The target was a DUF3658 domain-containing protein from Bradyrhizobium, and the sequence used may represent a single domain of it. The site spanned its N-terminal helix, a central helix and neighbouring loops, including an aromatic patch near the C-terminus. The binder was a three-helix, 75-residue minibinder. All structures and effects on binding described here were computed, not measured in a laboratory.

Target sequence: MEDELLQPIYDQYPDLEPPKSKREPVEYICELTWEEVQLPPSVTEERFDEIILSVMKPTWRKTAMMVTYVLDRCKELGLPIEGEAIAARLKVLSEADRIEGIGDLRDWFGSEVRLKD

Starting design: SKEEQKKIIEKIKERLRERARRLLSTMSKEEAQDQFWDAAREAMQLVQKAFGDDKKLRKEVFDMIREIFKEFFNQ

Backbone model:
Amino acid sequence: MEDELLQPIYDQYPDLEPPKSKREPVEYICELTWEEVQLPPSVTEERFDEIILSVMKPTWRKTAMMVTYVLDRCKELGLPIEGEAIAARLKVLSEADRIEGIGDLRDWFGSEVRLKD
Amino acid sequence: SKEEQKKIIEKIKERLRERARRLLSTMSKEEAQDQFWDAAREAMQLVQKAFGDDKKLRKEVFDMIREIFKEFFNQ
């Protein structure tokens, strides 16, 4: 059995089952860019970066996992920040070589991030 | 339909919870976390194939996945 997690769903909706002889492309992409983000007035880019970096570790973690941890931290601080904004900032930080990124960071489930040390 | 959408999403939720429990009982927490997100990827792919590119739905499903992750994996 290639994937038992979703088999009960495929049994009810067989048209959804992917071909077994071919790997399906991952199509999940978050396309929000940093230029489109509006941070709350009380949150500077520097503070936002500090929050993100404080949650990160030098070990590789899935981007989705990192977004989850940063969301929790923002909730603790009372900051109305959405996951898409976090992901957009992670991409900026990776492109600026301030963190390590592997894979397409728009694909939260297929990419990973870490501190540079 | 919205009724079928809810049924599929609820079933995905049940399957992800069962997978998280099994992962934690069979391997280290660190390995289980990694494999949980691989399973989440498959679930999100199913949602996109079944319901198309619906940004609101993707956020709802991601929120559901995060709640399961937090329930089983504590930070």

Each variant was built on and compared with the template, the best design up to that point, which changed only where stated.

## Variant 1

K11M/R15Q altered helix 1, where Lys11 lay against target Pro8 and Ile9, and Arg15 hydrogen-bonded to the backbone of target Glu4 and Leu5. Predicted binding was probably indistinguishable from the template's. Met11 kept lysine's contacts and added target Gln12, while Gln15 retained only Pro8. The hydrogen bonds were either dispensable or offset by methionine's packing.

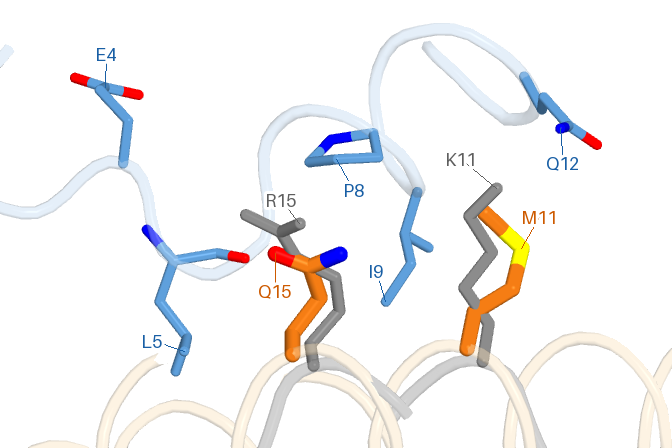
K11M/R15Q beside target Glu4, Leu5, Pro8, Ile9 and Gln12, with old side chains gray, new ones orange and target residues blue. In every panel, a dashed line is a polar contact in that particular model; a bond that most other predictions lack is treated as absent in the text.

## Variant 2

In L16V/Q33R/E42P, Leu16 had rested on target Leu5, Gln33 had grazed target Met65 and Tyr69, and Glu42 had grazed target Leu5 and Leu6. Per the model, recognition probably remained intact. Val16 nearly lost Leu5, but Pro42 settled against both leucines and Arg33 against Met65, so gains and losses may have cancelled.

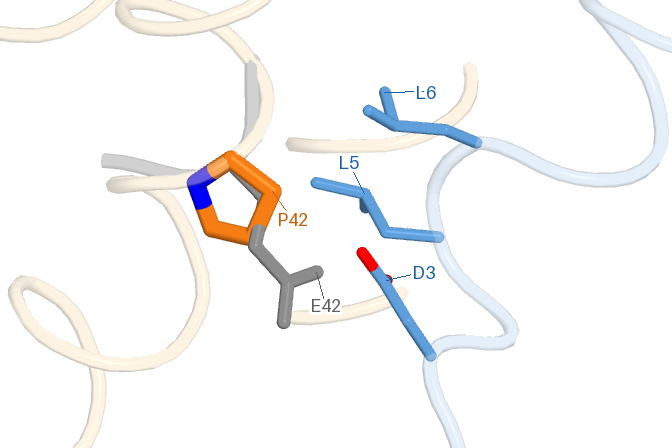
E42P beside target Asp3, Leu5 and Leu6.

## Variant 3

I12W/I65V/F69L replaced Ile12, which touched target Ile9; Ile65, which had no stable contact; and Phe69, which covered target Met65 and Tyr69. The variant performed far worse than the template in the prediction. No reliable bound arrangement emerged, so contacts could not explain the result. Crowding by tryptophan and loss of the phenyl ring were both plausible causes.

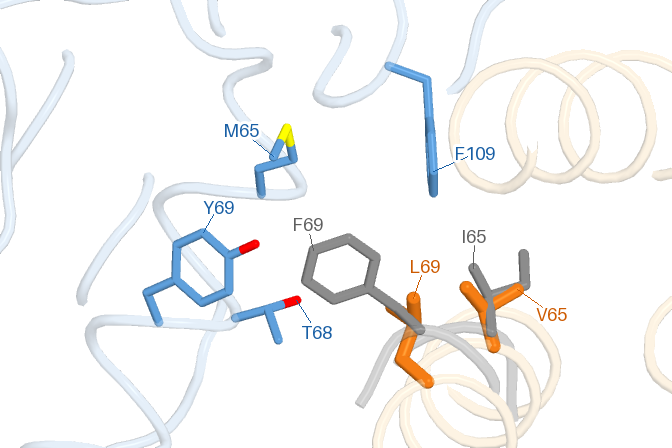
F69L and I65V near target Met65, Thr68, Tyr69 and Phe109.

## Variant 4

Before E4R/K49R/R66A, Glu4 skimmed target Tyr13, Lys49 lay on target Leu16, and Arg66 on target Thr68 and Leu71. The variant was predicted to outperform the template and replaced it. Arg4 packed against Tyr13 and formed a salt bridge with target Asp15, Arg49 hydrogen-bonded to target Tyr10 and reached Pro18, and Ala66 kept Thr68. Better charge pairing and a closer fit over Thr68 could both have contributed.

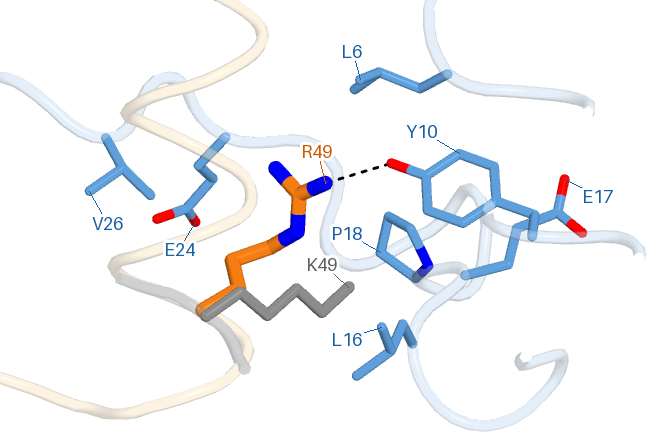
K49R among target Tyr10, Leu16, Pro18, Glu24 and Val26.

## Variant 5

K7W/A40E/K70N changed Lys7, at the edge of target Tyr13; Ala40, against target Phe109; and Lys70, salt-bridged to target Asp72. Modelled binding did not move appreciably. Trp7 spread over target Ile9, Gln12 and Tyr13, perhaps compensating for Glu40's weak contact with Phe109 and the salt bridge that neutral Asn70 could not make.

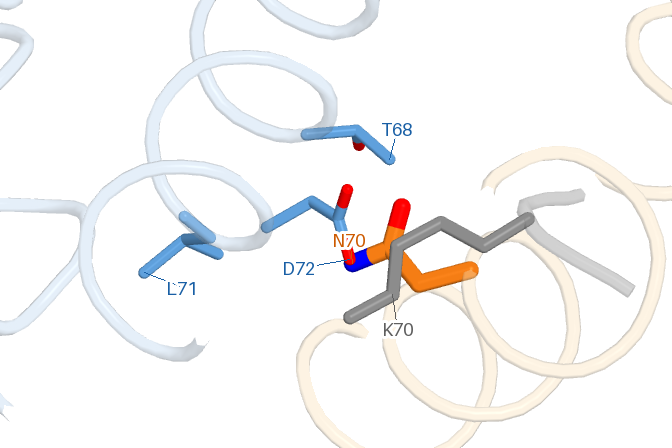
K70N beside target Thr68, Leu71 and Asp72.

## Variant 6

M44I/Q45F/F69V involved Met44, on target Tyr28 and Phe109; Gln45, on target Val26; and Phe69, on target Met65 and Tyr69. Set against the template, computed binding was far inferior. Ile44 and Phe45 preserved their predecessors' contacts, but Val69 lost Met65 and scarcely reached Tyr69. As in variant 3, a smaller residue at 69 was a likely, though not isolated, cause.

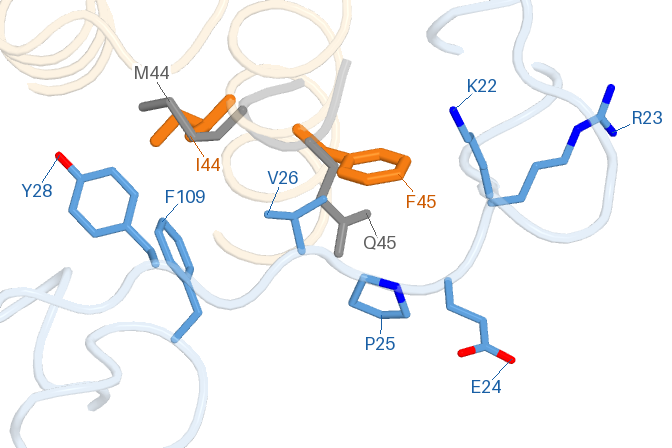
Q45F and M44I near target Pro25, Val26, Tyr28 and Phe109.

## Variant 7

In I8A/Q48I/K55R, Ile8 had touched target Tyr13 and Leu16, Gln48 had touched target Val26, and Lys55 had lacked a steady partner. The variant was flagged as a probably tighter binder and became the template. Ala8 retained Tyr13, Ile48 bridged Val26 and target Tyr28, and Arg55 paired with target Glu84. Nonpolar cover for this loop and the added salt bridge offered likely explanations.

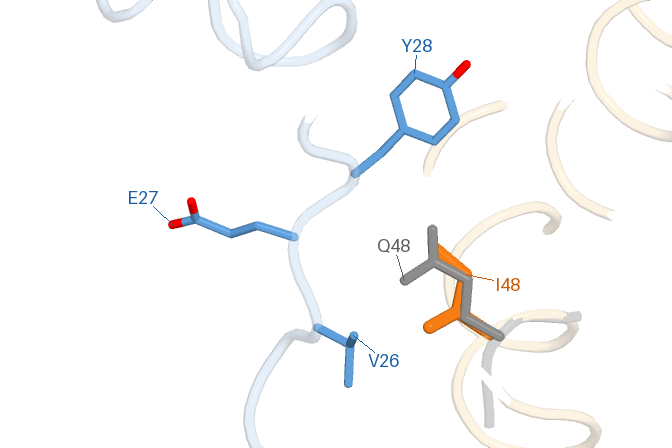
Q48I beside target Val26, Glu27 and Tyr28.

## Variant 8

R41G/Q45K removed Arg41, which lay on target Phe109, and Gln45, which touched target Pro25 and hydrogen-bonded to the Val26 backbone. Per the model, recognition was probably preserved. Gly41 and Lys45 made only glancing contacts, suggesting that neither original interaction was essential.

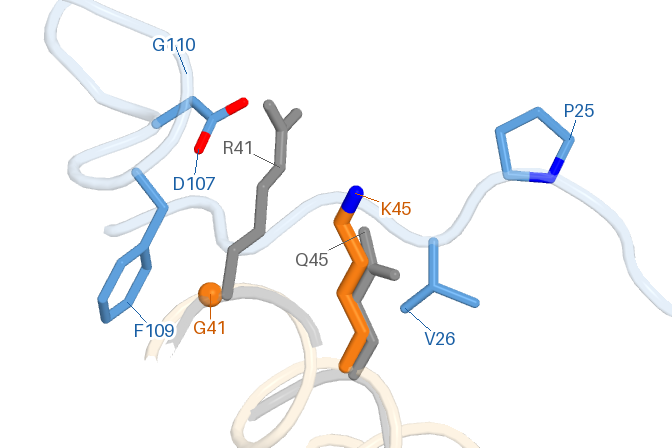
Q45K and R41G near target Pro25, Val26 and Phe109.

## Variant 9

Before L16E/L46V/R58G, Leu16 contacted target Leu5, Leu46 sat among target Leu6, Ile9 and Tyr10, and Arg58 lay on target Tyr28 while hydrogen-bonding to the Ile29 backbone. Predicted performance was worse than the template's. Glu16 left Leu5, Val46 traded Leu6 for target Leu16, and Gly58 almost lost Tyr28. Thinner packing at both patches, or glycine's poor helix propensity, may have been responsible.

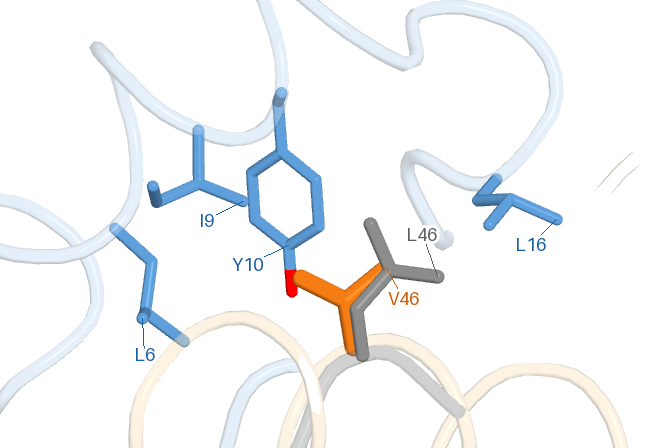
L46V among target Leu6, Ile9, Tyr10 and Leu16.

## Variant 10

K11V/Q45V/A66L replaced Lys11, on target Ile9; Gln45, on target Pro25 and Val26; and Ala66, on target Thr68. The template was expected to remain the better binder by a wide margin. Val11 lost contact, Val45 kept only Val26, and Leu66 still met Thr68. Binder Trp37 lost Thr68, however, and binder Gln33 its hydrogen bond to target Tyr69, hinting that leucine pushed the surfaces apart.

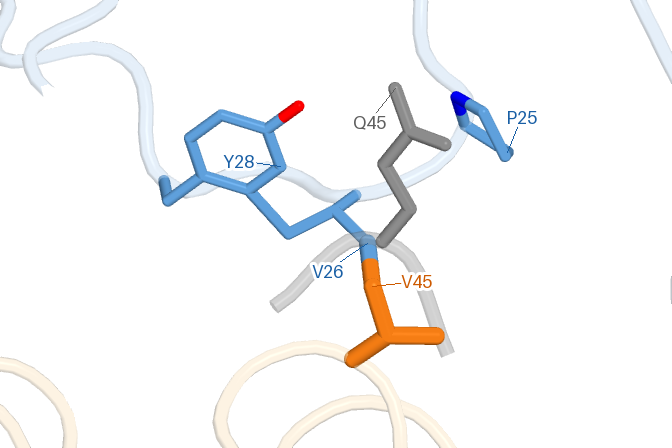
Q45V beside target Pro25, Val26 and Tyr28.

## Variant 11

Q35R/E42K changed Gln35, which had no lasting contact, and Glu42, which brushed target Leu5 and Leu6. Computed binding was essentially unmoved. Arg35 found no partner, and Lys42 only skirted the target's acidic N-terminus, probably too loosely for the charge reversal to matter.

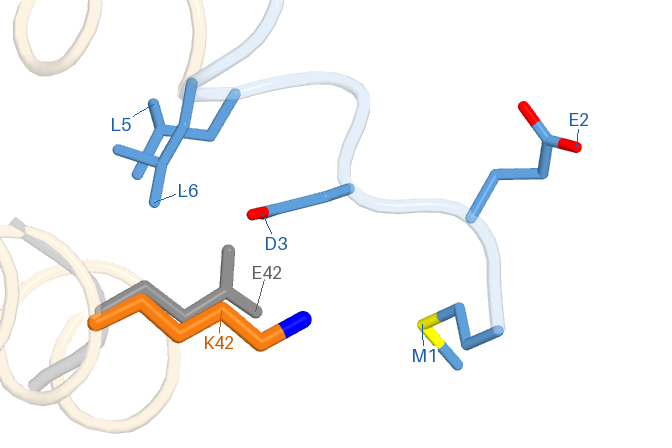
E42K near target Glu2, Asp3, Leu5 and Leu6.

## Variant 12

In F62L/A66I, Phe62 had nestled among target Ala64, Val67, Trp108 and Phe109, with Ala66 against target Thr68. Compared with the template, predicted binding was far inferior. Leu62 kept only the two aromatics, and Ile66 touched Thr68 while binder Trp37 again lost it. The pocket may have been underfilled, but the parallel with variant 10 pointed to branched bulk at 66.

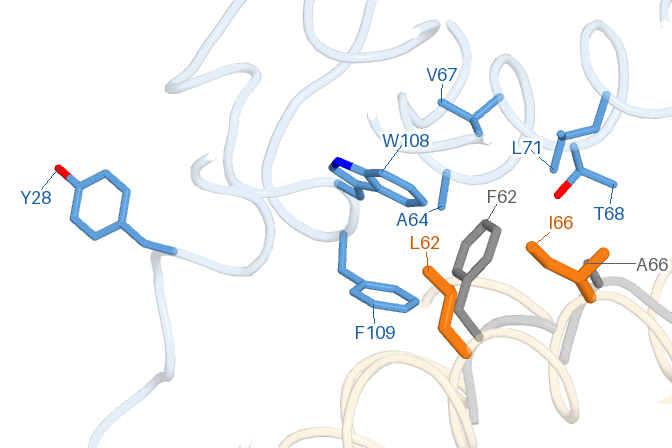
F62L and A66I near target Ala64, Val67, Thr68, Trp108 and Phe109.

## Variant 13

R19W/A40N altered Arg19, on target Leu5, and Ala40, at the margin of target Phe109. The prediction flagged probably looser binding. Trp19 extended to target Met1 and Glu4, and Asn40 pressed against Phe109, but binder Leu16, Gln33 and Trp37 each lost a contact. The larger side chains may have disturbed their neighbours' fit.

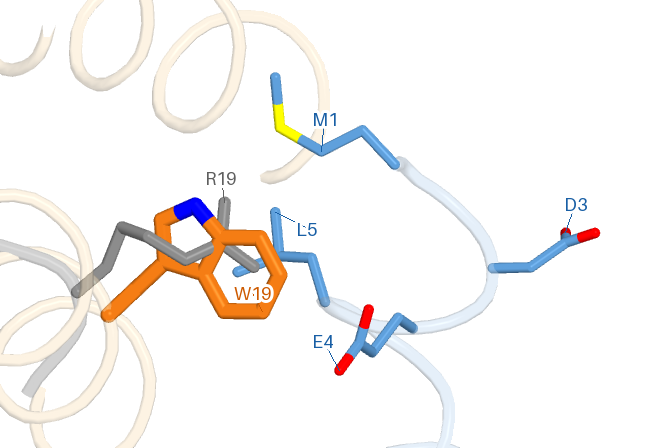
R19W beside target Met1, Asp3, Glu4 and Leu5.

## Variant 14

L46R/F51D/F62M replaced three hydrophobic residues: Leu46 on target Leu6, Ile9 and Tyr10, Phe51 on target Leu16, and Phe62 in its pocket beside target Trp108. Per the model, recognition probably stayed intact. Arg46 kept Leu6 and Tyr10 and paired with target Asp3, despite approaching target Arg23. Asp51 lost contact, while Met62 touched target Tyr28, Trp108 and Phe109. Long, flexible side chains apparently could substitute at 46 and 62.

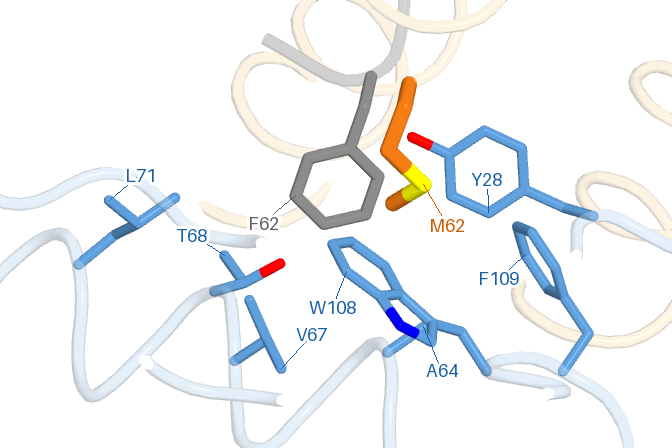
F62M among target Tyr28, Ala64, Val67, Trp108 and Phe109.

## Variant 15

Before A40W/R41W/K70N, Ala40 grazed target Phe109, Arg41 lay on it, and Lys70 paired with target Asp72. The variant performed worse than the template in the prediction. Both tryptophans met Phe109, and Asn70 exchanged the salt bridge for a hydrogen bond to the target Thr68 backbone. Binder Asp38 also lost its salt bridge to target Lys62. Since K70N had been tolerated in variant 5, crowding by the tryptophans seemed the likelier cause.

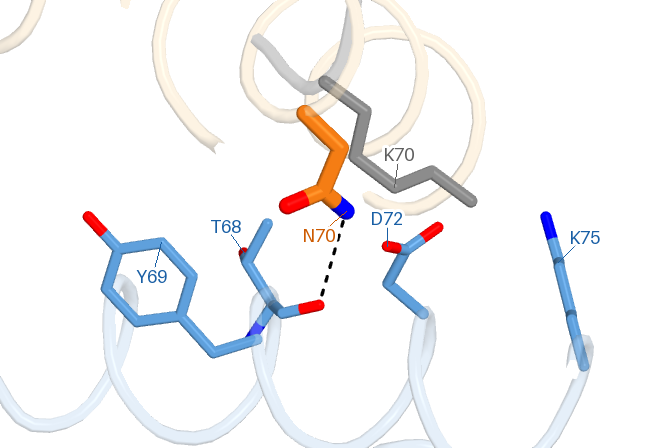
K70N beside target Thr68, Tyr69, Asp72 and Lys75.

## Variant 16

R15K/F51R changed Arg15, hydrogen-bonded to the backbone of target Glu4 and Leu5, and Phe51, on target Leu16. The template was predicted to remain the better binder. Lys15 touched target Leu5 and Pro8 without those bonds, and Arg51 had no stable partner. Each loss had been tolerated separately in variants 1 and 14, so the contacts did not fully explain this decline.

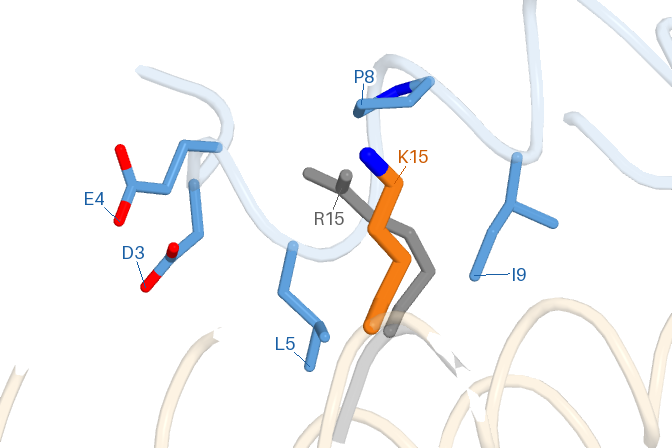
R15K beside target Glu4, Leu5, Pro8 and Ile9.

## Variant 17

In K59Q/E67M/F69W, Lys59 had skimmed target Glu82, Glu67 had lacked a partner, and Phe69 had covered target Met65 and Tyr69. The swaps impaired modelled binding. Gln59 and Met67 contributed little contact. Trp69 added target Thr68, but binder Gln33, Trp37 and Asp38 lost interactions nearby, suggesting that the indole was too large.

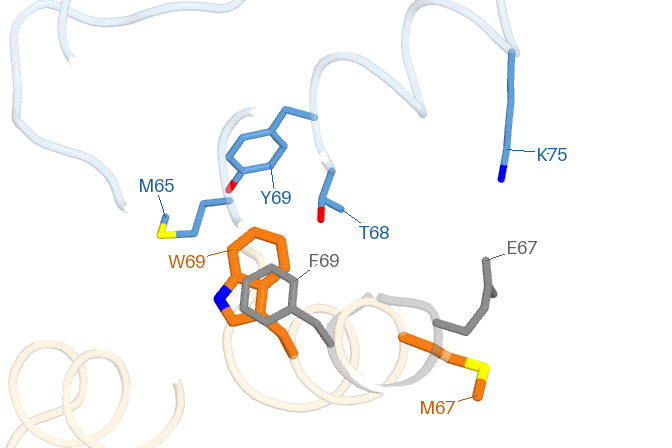
F69W and E67M near target Met65, Thr68, Tyr69 and Lys75.

## Variant 18

R22F/R58F replaced Arg22, which made no consistent contact, and Arg58, which lay on target Tyr28 and hydrogen-bonded to the Ile29 backbone. Computed binding was superior to the template's, and both swaps were carried forward. Phe22 stayed clear of the target, whereas Phe58 packed among target Tyr28, Cys30, Trp108 and Phe109. Filling this aromatic patch probably outweighed the lost hydrogen bond, although an indirect effect of Phe22 was not excluded.

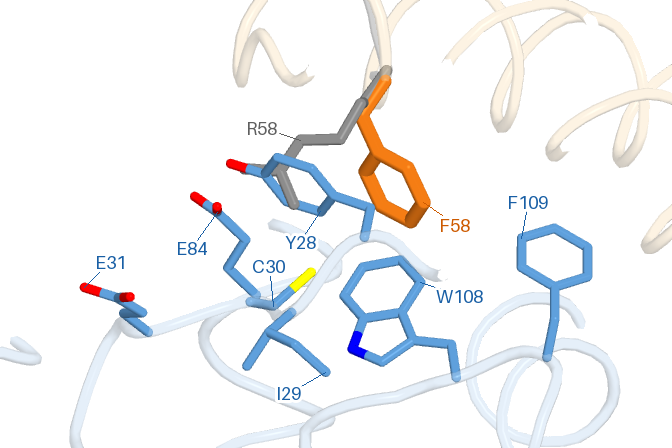
R58F among target Tyr28, Cys30, Trp108 and Phe109.

## Variant 19

E42R/F62H/K70R changed Glu42, near the like-charged target Asp3; Phe62, in the pocket beside target Trp108; and Lys70, paired with target Asp72. Predicted binding was probably indistinguishable from the template's. Arg42 remained peripheral and Arg70 kept the salt bridge. His62 retained Trp108 and Phe109 and hydrogen-bonded to target Thr68 and the Ala64 backbone, which may have repaid its reduced nonpolar contact.

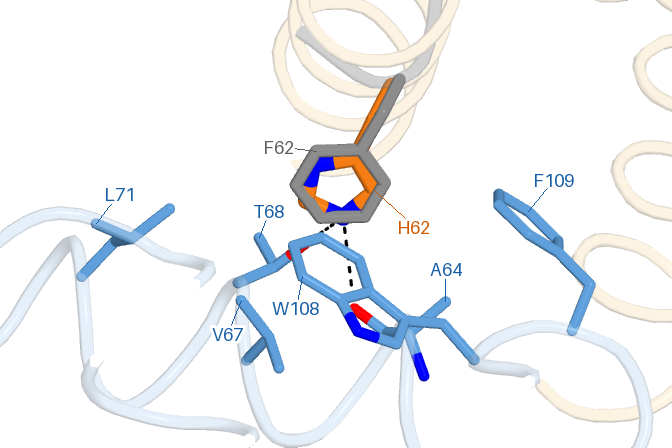
F62H among target Ala64, Thr68, Trp108 and Phe109.

## The resulting design

Variant 18 was the best overall, carrying E4R/I8A/R22F/Q48I/K49R/K55R/R58F/R66A. It was predicted to bind far better than the starting design, with a confidently modelled interface.

Final design: SKERQKKAIEKIKERLRERARFLLSTMSKEEAQDQFWDAAREAMQLVIRAFGDDRKLFKEVFDMIAEIFKEFFNQ

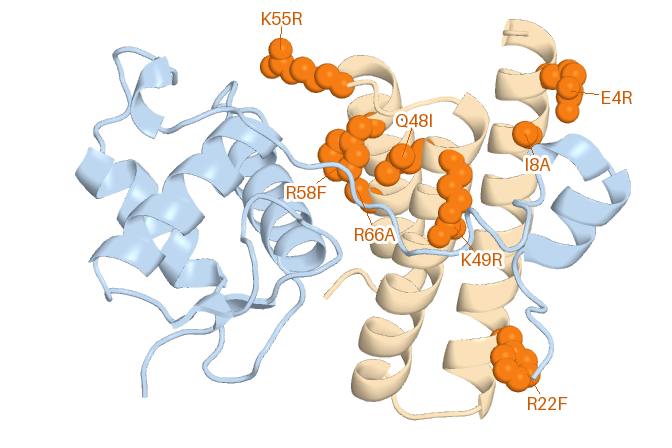
The whole final complex, with the target pale blue, the binder pale orange and side chains that differ from the start as orange spheres.

## What the predictions favored

Because swaps were always made in groups, preferences at single positions remained inferences. The predictions favored a hydrophobic centre, with binder Trp37, Met44, Phe58 and Phe62 around target Phe109, and Ile48 over target Val26 and Tyr28. Methionine or histidine could serve at 62. Along the target's central helix, they favored a small alanine at 66 and phenylalanine at 69. The target's N-terminal helix was met by binder Ile12, Leu16, Arg15 and a side chain at 46 long enough to reach target Leu6.

At the rim, the predictions favored arginine at 4 and 55, facing target Asp15 and Glu84, and at 49, along the loop from target Pro18 to Val26. Charge at 42 and 70 appeared to matter little. The changes to avoid were leucine or isoleucine at 66, smaller aliphatic residues or tryptophan at 69, glycine at 58, and paired tryptophans at 40 and 41, whose extra contacts appeared to come at the expense of the surrounding fit.